Biochemist: A tryptophan, the second of a neighbouring pair on a helix, marks the site on our target, a VapC family toxin from Gemmatimonadota. The binder is a nanobody, numbered sequentially rather than by an antibody scheme.

Target: MRLLLDTPVALWWDEGAPLAQPAVDAIVGADQVFVSAVSAWELEAKAAAGRVRSKRTLADVIRDGGFEELPLTVAHCRQLASLPRQHRDPFDRLLIAQAMAEDLMLVTRNAVLSAYRVRTVWA

Starting binder: QVKLQESGGGLVQPGESLTLSCAVSVRGFIFDIMGWYRQAPGKQREMVASISTDGSTNYLDSVKGRFTVSRDNTKNTVKLQMNSLKPEDTAIYYCNALLERFTYSVDYWGQGTQVTVSS

Computed backbone of the complex, before any changes:
């Protein structure tokens, strides 16, 4: 099983916050767990707006969780064309596109993402 | 799936030794505490030995000096060296791996391996 964590899930894992048991089992047992460069962009945008403050970098989160960075590619961006227009958050849309393009299961607590053709694990 | 696979159990004579091994199928994830529990017929399951990531160990008093727990984080294995075995050591031995988070913990169990020390 190959996973992509959405941004809050990666942070919750790092701080030890509660996750649903299926998400914990999936993260522990997965062959690969990715954290996207899109999540780094999201966190920088939110920090610039003063909405998120963290002493740990996403690089710290990736290293300590045994995760792998997933770069954003042109092919991932092209996958956006296949998404319905039900969701407006550009960070979420890019994560969905990456999960579809790379055949990853998305770990999320966002029920709206179930409207897309991407496999999910409820966090 | 997280799978713990025990091996090394069997039938031995008093005073003999056995080595139990447990392999955990994960991608290089390191559990906070790994260890061994045992359950004899009609008794409650009890902790036998545990080992943390820094090598700190804890033992059941009745096995101190006879049993040694070790772990190899690069292979995700934990071993129990059991020396000077006694009939009272007869039990099913279970591997356990514990993940501690700030606000909760979760553990995983093996299926168990039988150790029988003839009387």
């Amino acid at each position: 099983m190959r996973l992509l964590l959405d941004t809050p899930v990666a942070l919750w894992w790092d701080e030890g916050a509660p996750l649903a048991q299926p998400a914990v089992d999936a993260i522990v047992g997965a062959d690969q767990v990715f954290v996207s460069a899109v999540s780094a962009w999201e966190l920088e945008a939110k920090a610039a707006a003063g909405r998120v403050r963290s002493k740990r970098t996403l690089a710290d989160v990736i290293r300590d969780g045994g995760f792998e960075e997933l770069p954003l590619t042109v092919a991932h961006c092209r996958q956006l064309a296949s998404l319905p227009r039900q969701h407006r958050d550009p960070f979420d849309r890019l994560l969905i596109a990456q999960a579809m393009a790379e055949d990853l299961m998305l770990v999320t607590r966002n029920a709206v993402l179930s409207a897309y053709r991407v496999r999910t694990v409820w966090a | 799936q997280v799978k713990l696979q025990e091996s090394g159990g069997g039938l031995v004579q008093p005073g003999e030794s056995l080595t139990l091994s447990c392999a955990v199928s994960v991608r290089g994830f390191i559990f906070d505490i790994m260890g061994w529990y045992r359950q004899a017929p009609g008794k409650q399951r009890e902790m036998v030995a545990s080992i943390s990531t820094d090598g700190s160990t804890n033992y059941l008093d009745s096995v101190k000096g006879r049993f040694t727990v070790s772990r190899d984080n690069t292979k995700n294995t934990v071993k129990l060296q059991m020396n000077s075995l006694k009939p009272e050591d007869t039990a099913i031995y279970y591997c356990n791996a514990l993940l501690e988070r700030f606000t909760y913990s979760v553990d995983y169990w093996g299926q168990g391996t039988q150790v029988t020390v003839s009387s």

Structural biologist: That is the target's W13. Every structure and outcome here comes from computation, not experiment. The starting binder has no reliable pose, so its contacts are unknown.

Biochemist: Is F31L, in CDR1, expected to increase affinity?

Structural biologist: No, a decrease is expected. The smaller side chain leaves the pose uncertain, so no contact explains it.

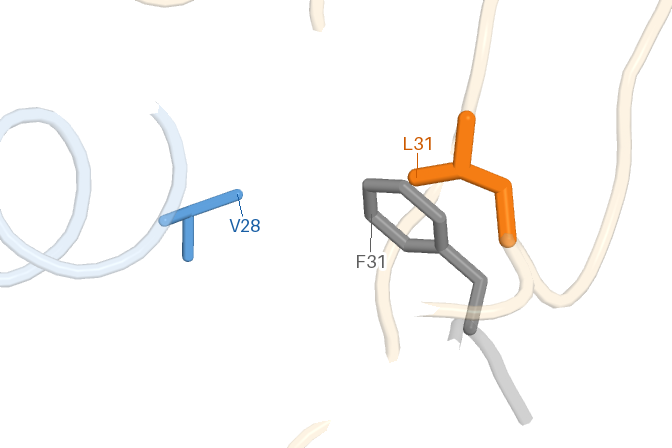
F31L near target V28, with the old side chain gray, the new one orange and target residues blue. Here and below, any dashes link polar atoms that lie close in one sampled model; some don't hold up in repeat predictions, and the text doesn't count them.

Biochemist: Predict the consequence of I30E/L99Y, in CDR1 and CDR3, for target engagement.

Structural biologist: Probably weaker engagement. A charge and an aromatic ring arrive together without settling the pose, and I can't separate their effects.

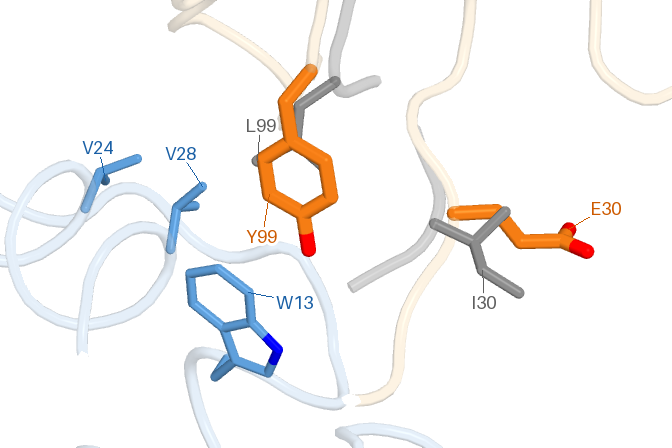
I30E/L99Y with target W13, V24 and V28.

Biochemist: What does F31W do to the strength of the complex?

Structural biologist: It is predicted to weaken it, with the placement still unclear. Neither shrinking nor enlarging this side chain helps.

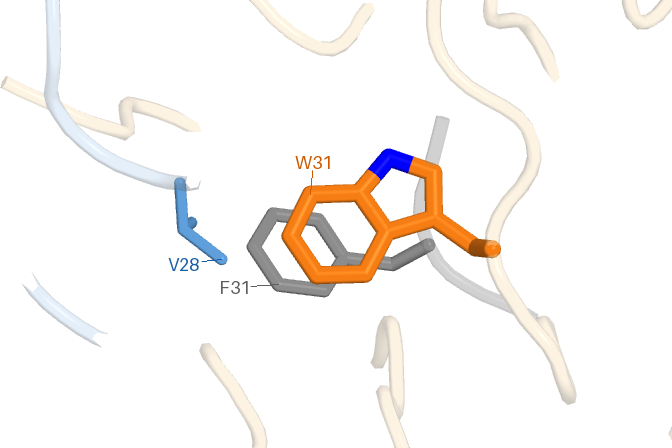
F31W with target V28.

Biochemist: If F29L went into CDR1, would the complex be more or less stable?

Structural biologist: Less stable, by prediction. Leucine keeps the hydrophobicity without the ring, but there is no trustworthy pose to interpret.

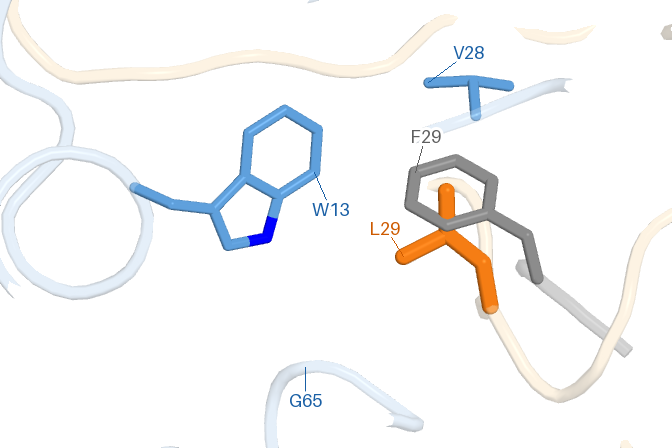
F29L with target W13, V28 and G65.

Biochemist: Should Y108L, in CDR3, raise affinity?

Structural biologist: No, it is expected to fall. Both ring and hydroxyl go, and the binder's position remains unresolved.

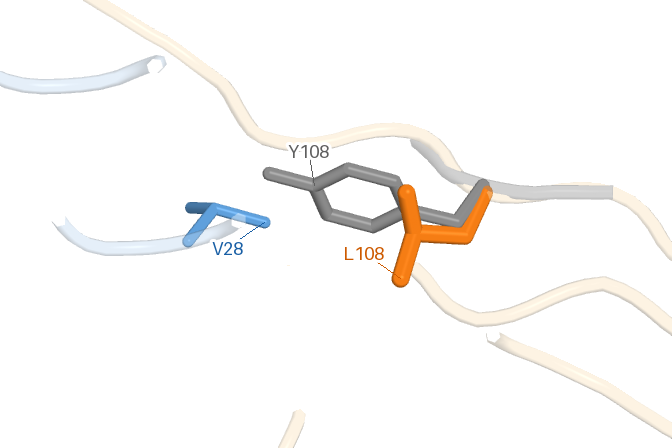
Y108L with target V28, the old binder laid onto the new pose.

Biochemist: How do you expect V106I, also in CDR3, to affect engagement?

Structural biologist: It probably weakens it. The extra carbon brings no definite pose, so the reason is unknown. The starting sequence remains the current lead.

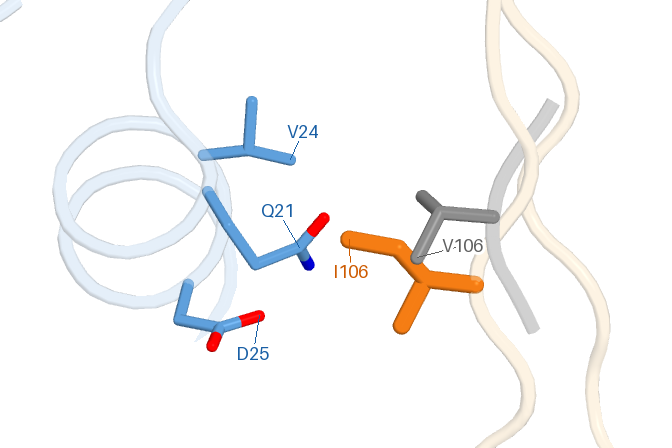
V106I with target Q21, V24 and D25.

Biochemist: What does T103Y/Y104Q, at adjacent CDR3 positions, do to the complex?

Structural biologist: It is predicted to strengthen it, and a credible pose appears. Binder Y103 lies against the target's G16, A17 and P18, with a backbone-to-backbone hydrogen bond to G16. Binder Q104 rests on target P18 and hydrogen-bonds to the backbone of L19. This loop's small residues plausibly leave room for a ring and expose main chain to an amide. Credit belongs to the pair, and this variant becomes the current lead.

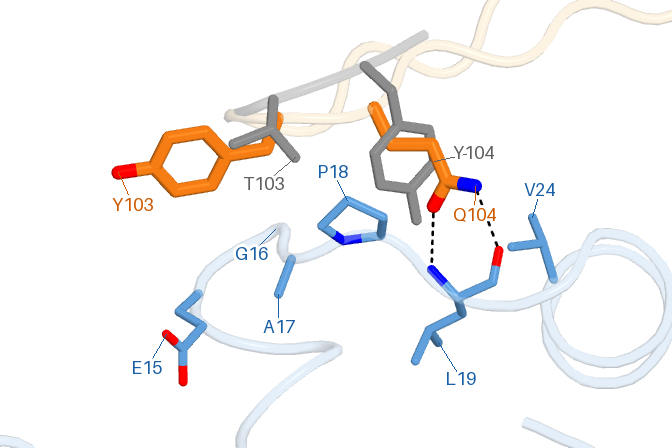
T103Y/Y104Q with target G16, A17, P18 and L19.

Biochemist: Binder Y108 now hydrogen-bonds to target D25. Would Y108F make the complex more or less stable?

Structural biologist: Less stable in the model, and the pose becomes doubtful. Only the hydroxyl is removed, which suggests that its bond to the carboxylate helps position the binder.

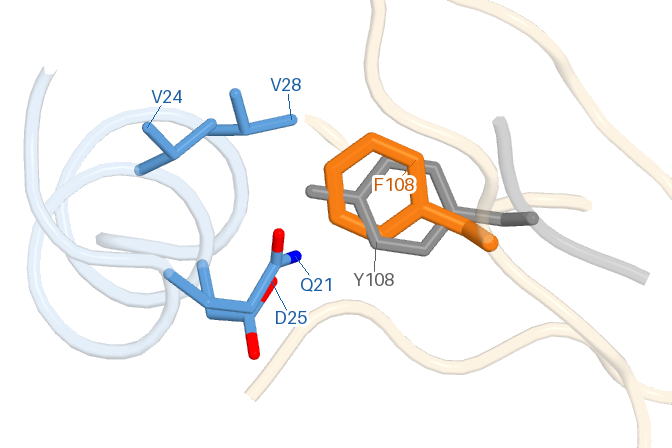
Y108F with target Q21, V24, D25 and V28.

Biochemist: Binder D32, in CDR1, has no persistent contact. Is D32F expected to increase affinity?

Structural biologist: Yes, an increase is expected. F32 settles against target V28, while binder F29 and F31 leave it. Binder R27 gains a main-chain hydrogen bond with V28 and contact with target V33, and framework Q1 gains a main-chain bond with target G29. A ring probably suits the nonpolar valine better than a carboxylate does. The current lead now includes D32F.

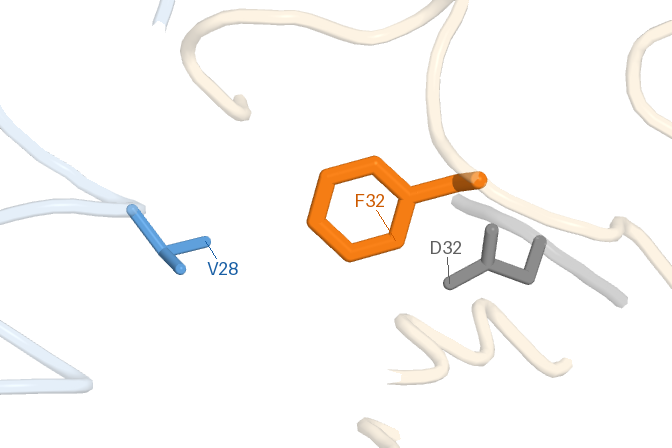
D32F with target V28.

Biochemist: Binder R101, in CDR3, lies against target W13 and G16 and hydrogen-bonds to the A17 backbone. Predict the consequence of R101F.

Structural biologist: Probably much weaker engagement, with no dependable pose. Phenylalanine can cover a tryptophan, but it cannot donate side-chain hydrogen bonds, which may be what this spot requires.

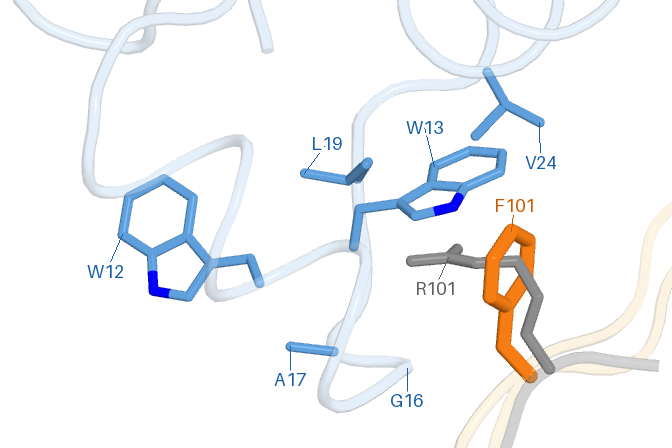
R101F with target W12, W13, G16 and A17.

Biochemist: Binder F32 sits on target V28. What does F32P do to the complex?

Structural biologist: The prediction is a weaker complex. Proline makes no lasting contact, and binder F29 and F31 return to V28. Binder Q1 and R27 lose hydrogen bonds to the backbone of target I27, V28 and G29, although R101 gains one to that of W13. The ring at 32 seems to support a better CDR1 arrangement.

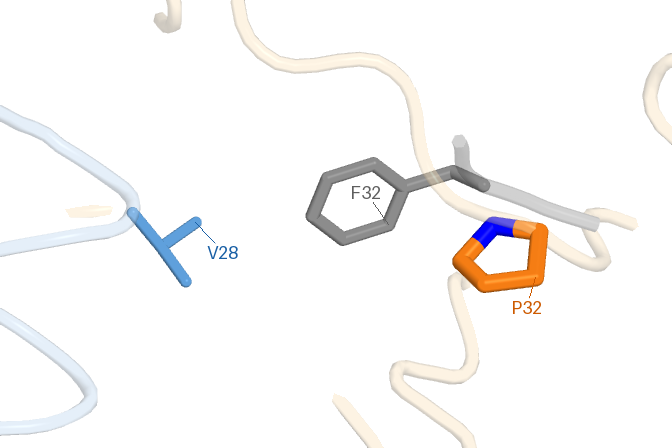
F32P with target V28.

Biochemist: With R101E replacing the arginine against target W13, G16 and A17, is the complex more or less stable?

Structural biologist: Far less stable, as modelled, and the placement is unreliable. Glutamate is shorter and accepts hydrogen bonds, so it is probably a poor partner for backbone carbonyls.

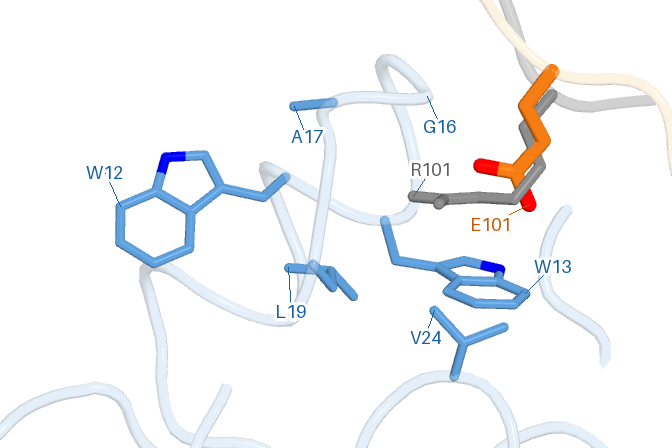
R101E with target W13, G16 and A17, the variant laid onto the earlier design's pose.

Biochemist: E100R/R101F shifts that arginine one position, to where binder E100 has no regular contact. Should affinity rise?

Structural biologist: No, a large decrease is expected. R100 finds no steady partner. F101 touches target W13, G16 and V24, but the bond to A17 is gone. Binder F102 takes over the backbone bond to G16 from Y103, which comes away from G16 and A17. Despite added contacts from binder R27 and V106, a nearby arginine apparently cannot substitute.

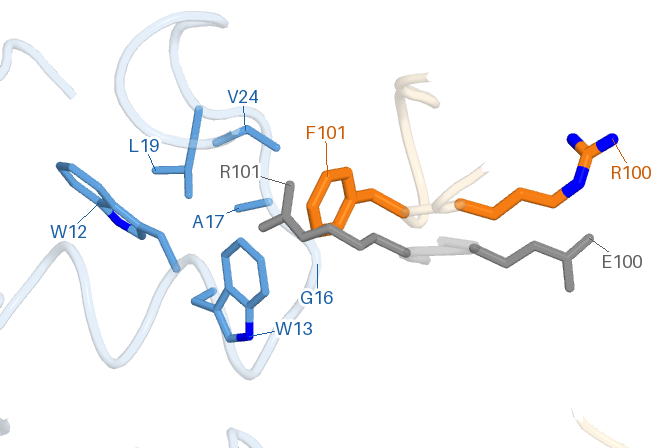
E100R/R101F with target W13, G16, A17 and V24.

Biochemist: R101F/F102K changes the same arginine along with binder F102, which only grazes target E15 and G16. What is your prediction for engagement?

Structural biologist: Probably much weaker. F101 lies against target W13 and G16 without the hydrogen bond, K102 stays marginal, and binder Y103 loses its packing against G16 and A17. Nonpolar contact at 101 seems insufficient.

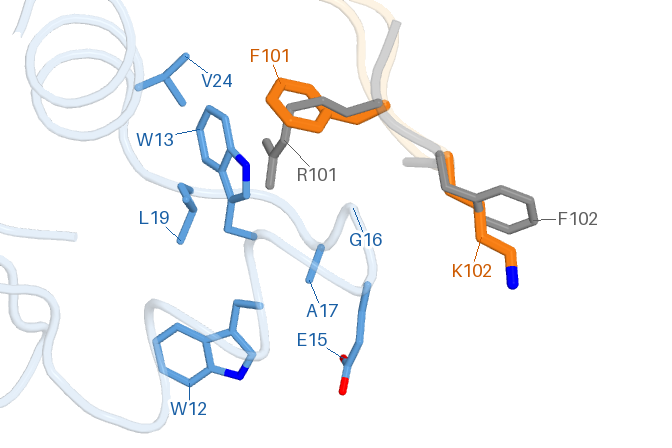
R101F/F102K with target W13, E15, G16 and A17.

Biochemist: Binder I33, in CDR1, has no consistent contact. What does I33L/R101F, which also replaces the arginine by target W13, do to the complex?

Structural biologist: It is predicted to weaken it greatly, leaving the pose in doubt. That resembles R101F alone, so it says little about I33L.

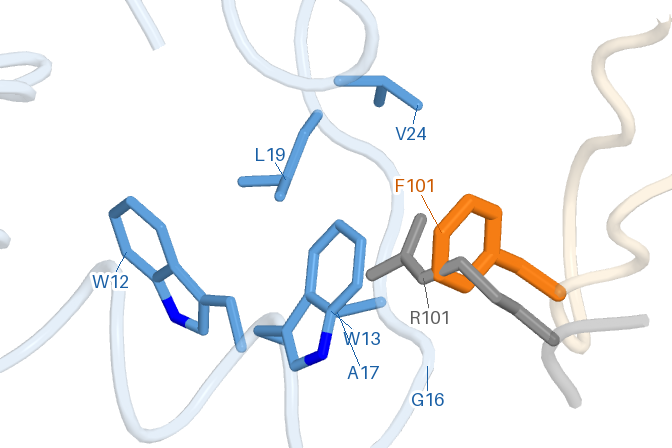
R101F, from the I33L/R101F variant, with target W13, G16 and A17.

Biochemist: R101K/Y108L alters that arginine and the tyrosine that bonds to target D25 and now also contacts V28. More or less stable?

Structural biologist: Much less stable by prediction, with no convincing pose. Lysine keeps the charge but lacks arginine's flat array of donors, and leucine cannot bond to D25. Either loss could be responsible.

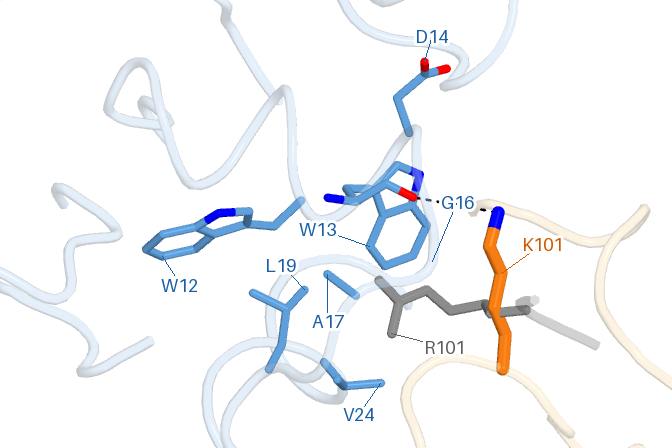
R101K, from the R101K/Y108L variant, with target W12, W13, G16 and A17.

Biochemist: Binder F102 merely brushes target E15 and G16. Is F102K alone expected to increase affinity?

Structural biologist: Yes, an increase is expected, and the mutation joins the current lead. K102 makes just as little contact, so the contacts don't explain the gain. Lysine may suit an exposed position near a glutamate, but no salt bridge is evident. The result also points to R101F as the liability in R101F/F102K.

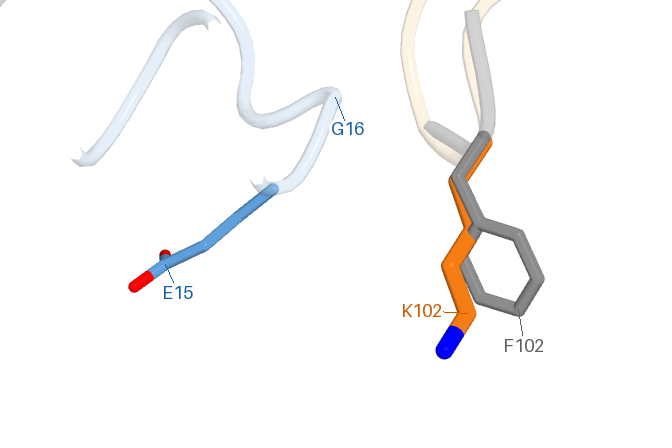
F102K with target E15 and G16.

Biochemist: Predict the consequence of F32S, at the binder position resting on target V28.

Structural biologist: Probably weaker engagement. Serine makes no sustained contact. Binder R27 gains target A30 but loses F67, while binder L99 leaves target W13 and V106 leaves V24. As with aspartate and proline, the side chain may be too small to fill the space beside V28.

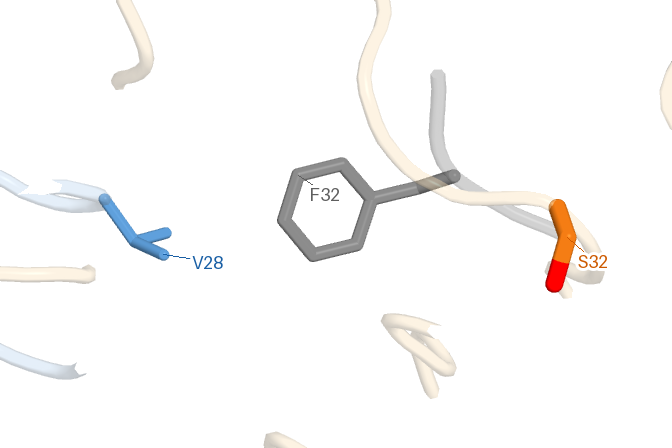
F32S with target V28.

Biochemist: Which design comes out best overall?

Structural biologist: The one carrying D32F/F102K/T103Y/Y104Q. It is predicted to bind far better than the start, and its modelled interface is confident.

Final binder: QVKLQESGGGLVQPGESLTLSCAVSVRGFIFFIMGWYRQAPGKQREMVASISTDGSTNYLDSVKGRFTVSRDNTKNTVKLQMNSLKPEDTAIYYCNALLERKYQSVDYWGQGTQVTVSS

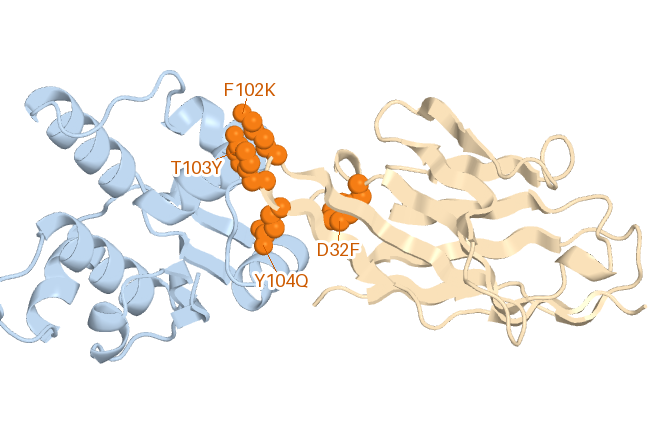
The whole final complex, with the target pale blue, the binder pale orange and side chains that differ from the start as orange spheres.

Biochemist: What does this target want from a binder?

Structural biologist: The predictions favor hydrogen bonds to its exposed backbone, surrounded by nonpolar packing. Arginine at binder 101 matters most among the positions tested. In the final model it lies against target W13 and G16 and bonds to the backbones of W12, W13 and A17. Beside it, the favored pair is tyrosine at 103 and glutamine at 104, along the target loop from G16 to L19, with lysine preferred to phenylalanine at 102. Binder L99 and V106 supply hydrophobic contact with target W13 and V24.

Around target V28, the predictions favor a large hydrophobic ring at binder 32, joined by binder V2, V26 and Y108, whose hydroxyl reaches target D25. Binder R27 bonds to the backbones of target I27, V28, G65 and G66 and contacts V33 and F67, while Q1 bonds to G29, though neither binder residue is tested by mutation.

The predictions argue against replacing or shifting the arginine at 101, removing the hydroxyl at 108, or putting aspartate, serine or proline at 32.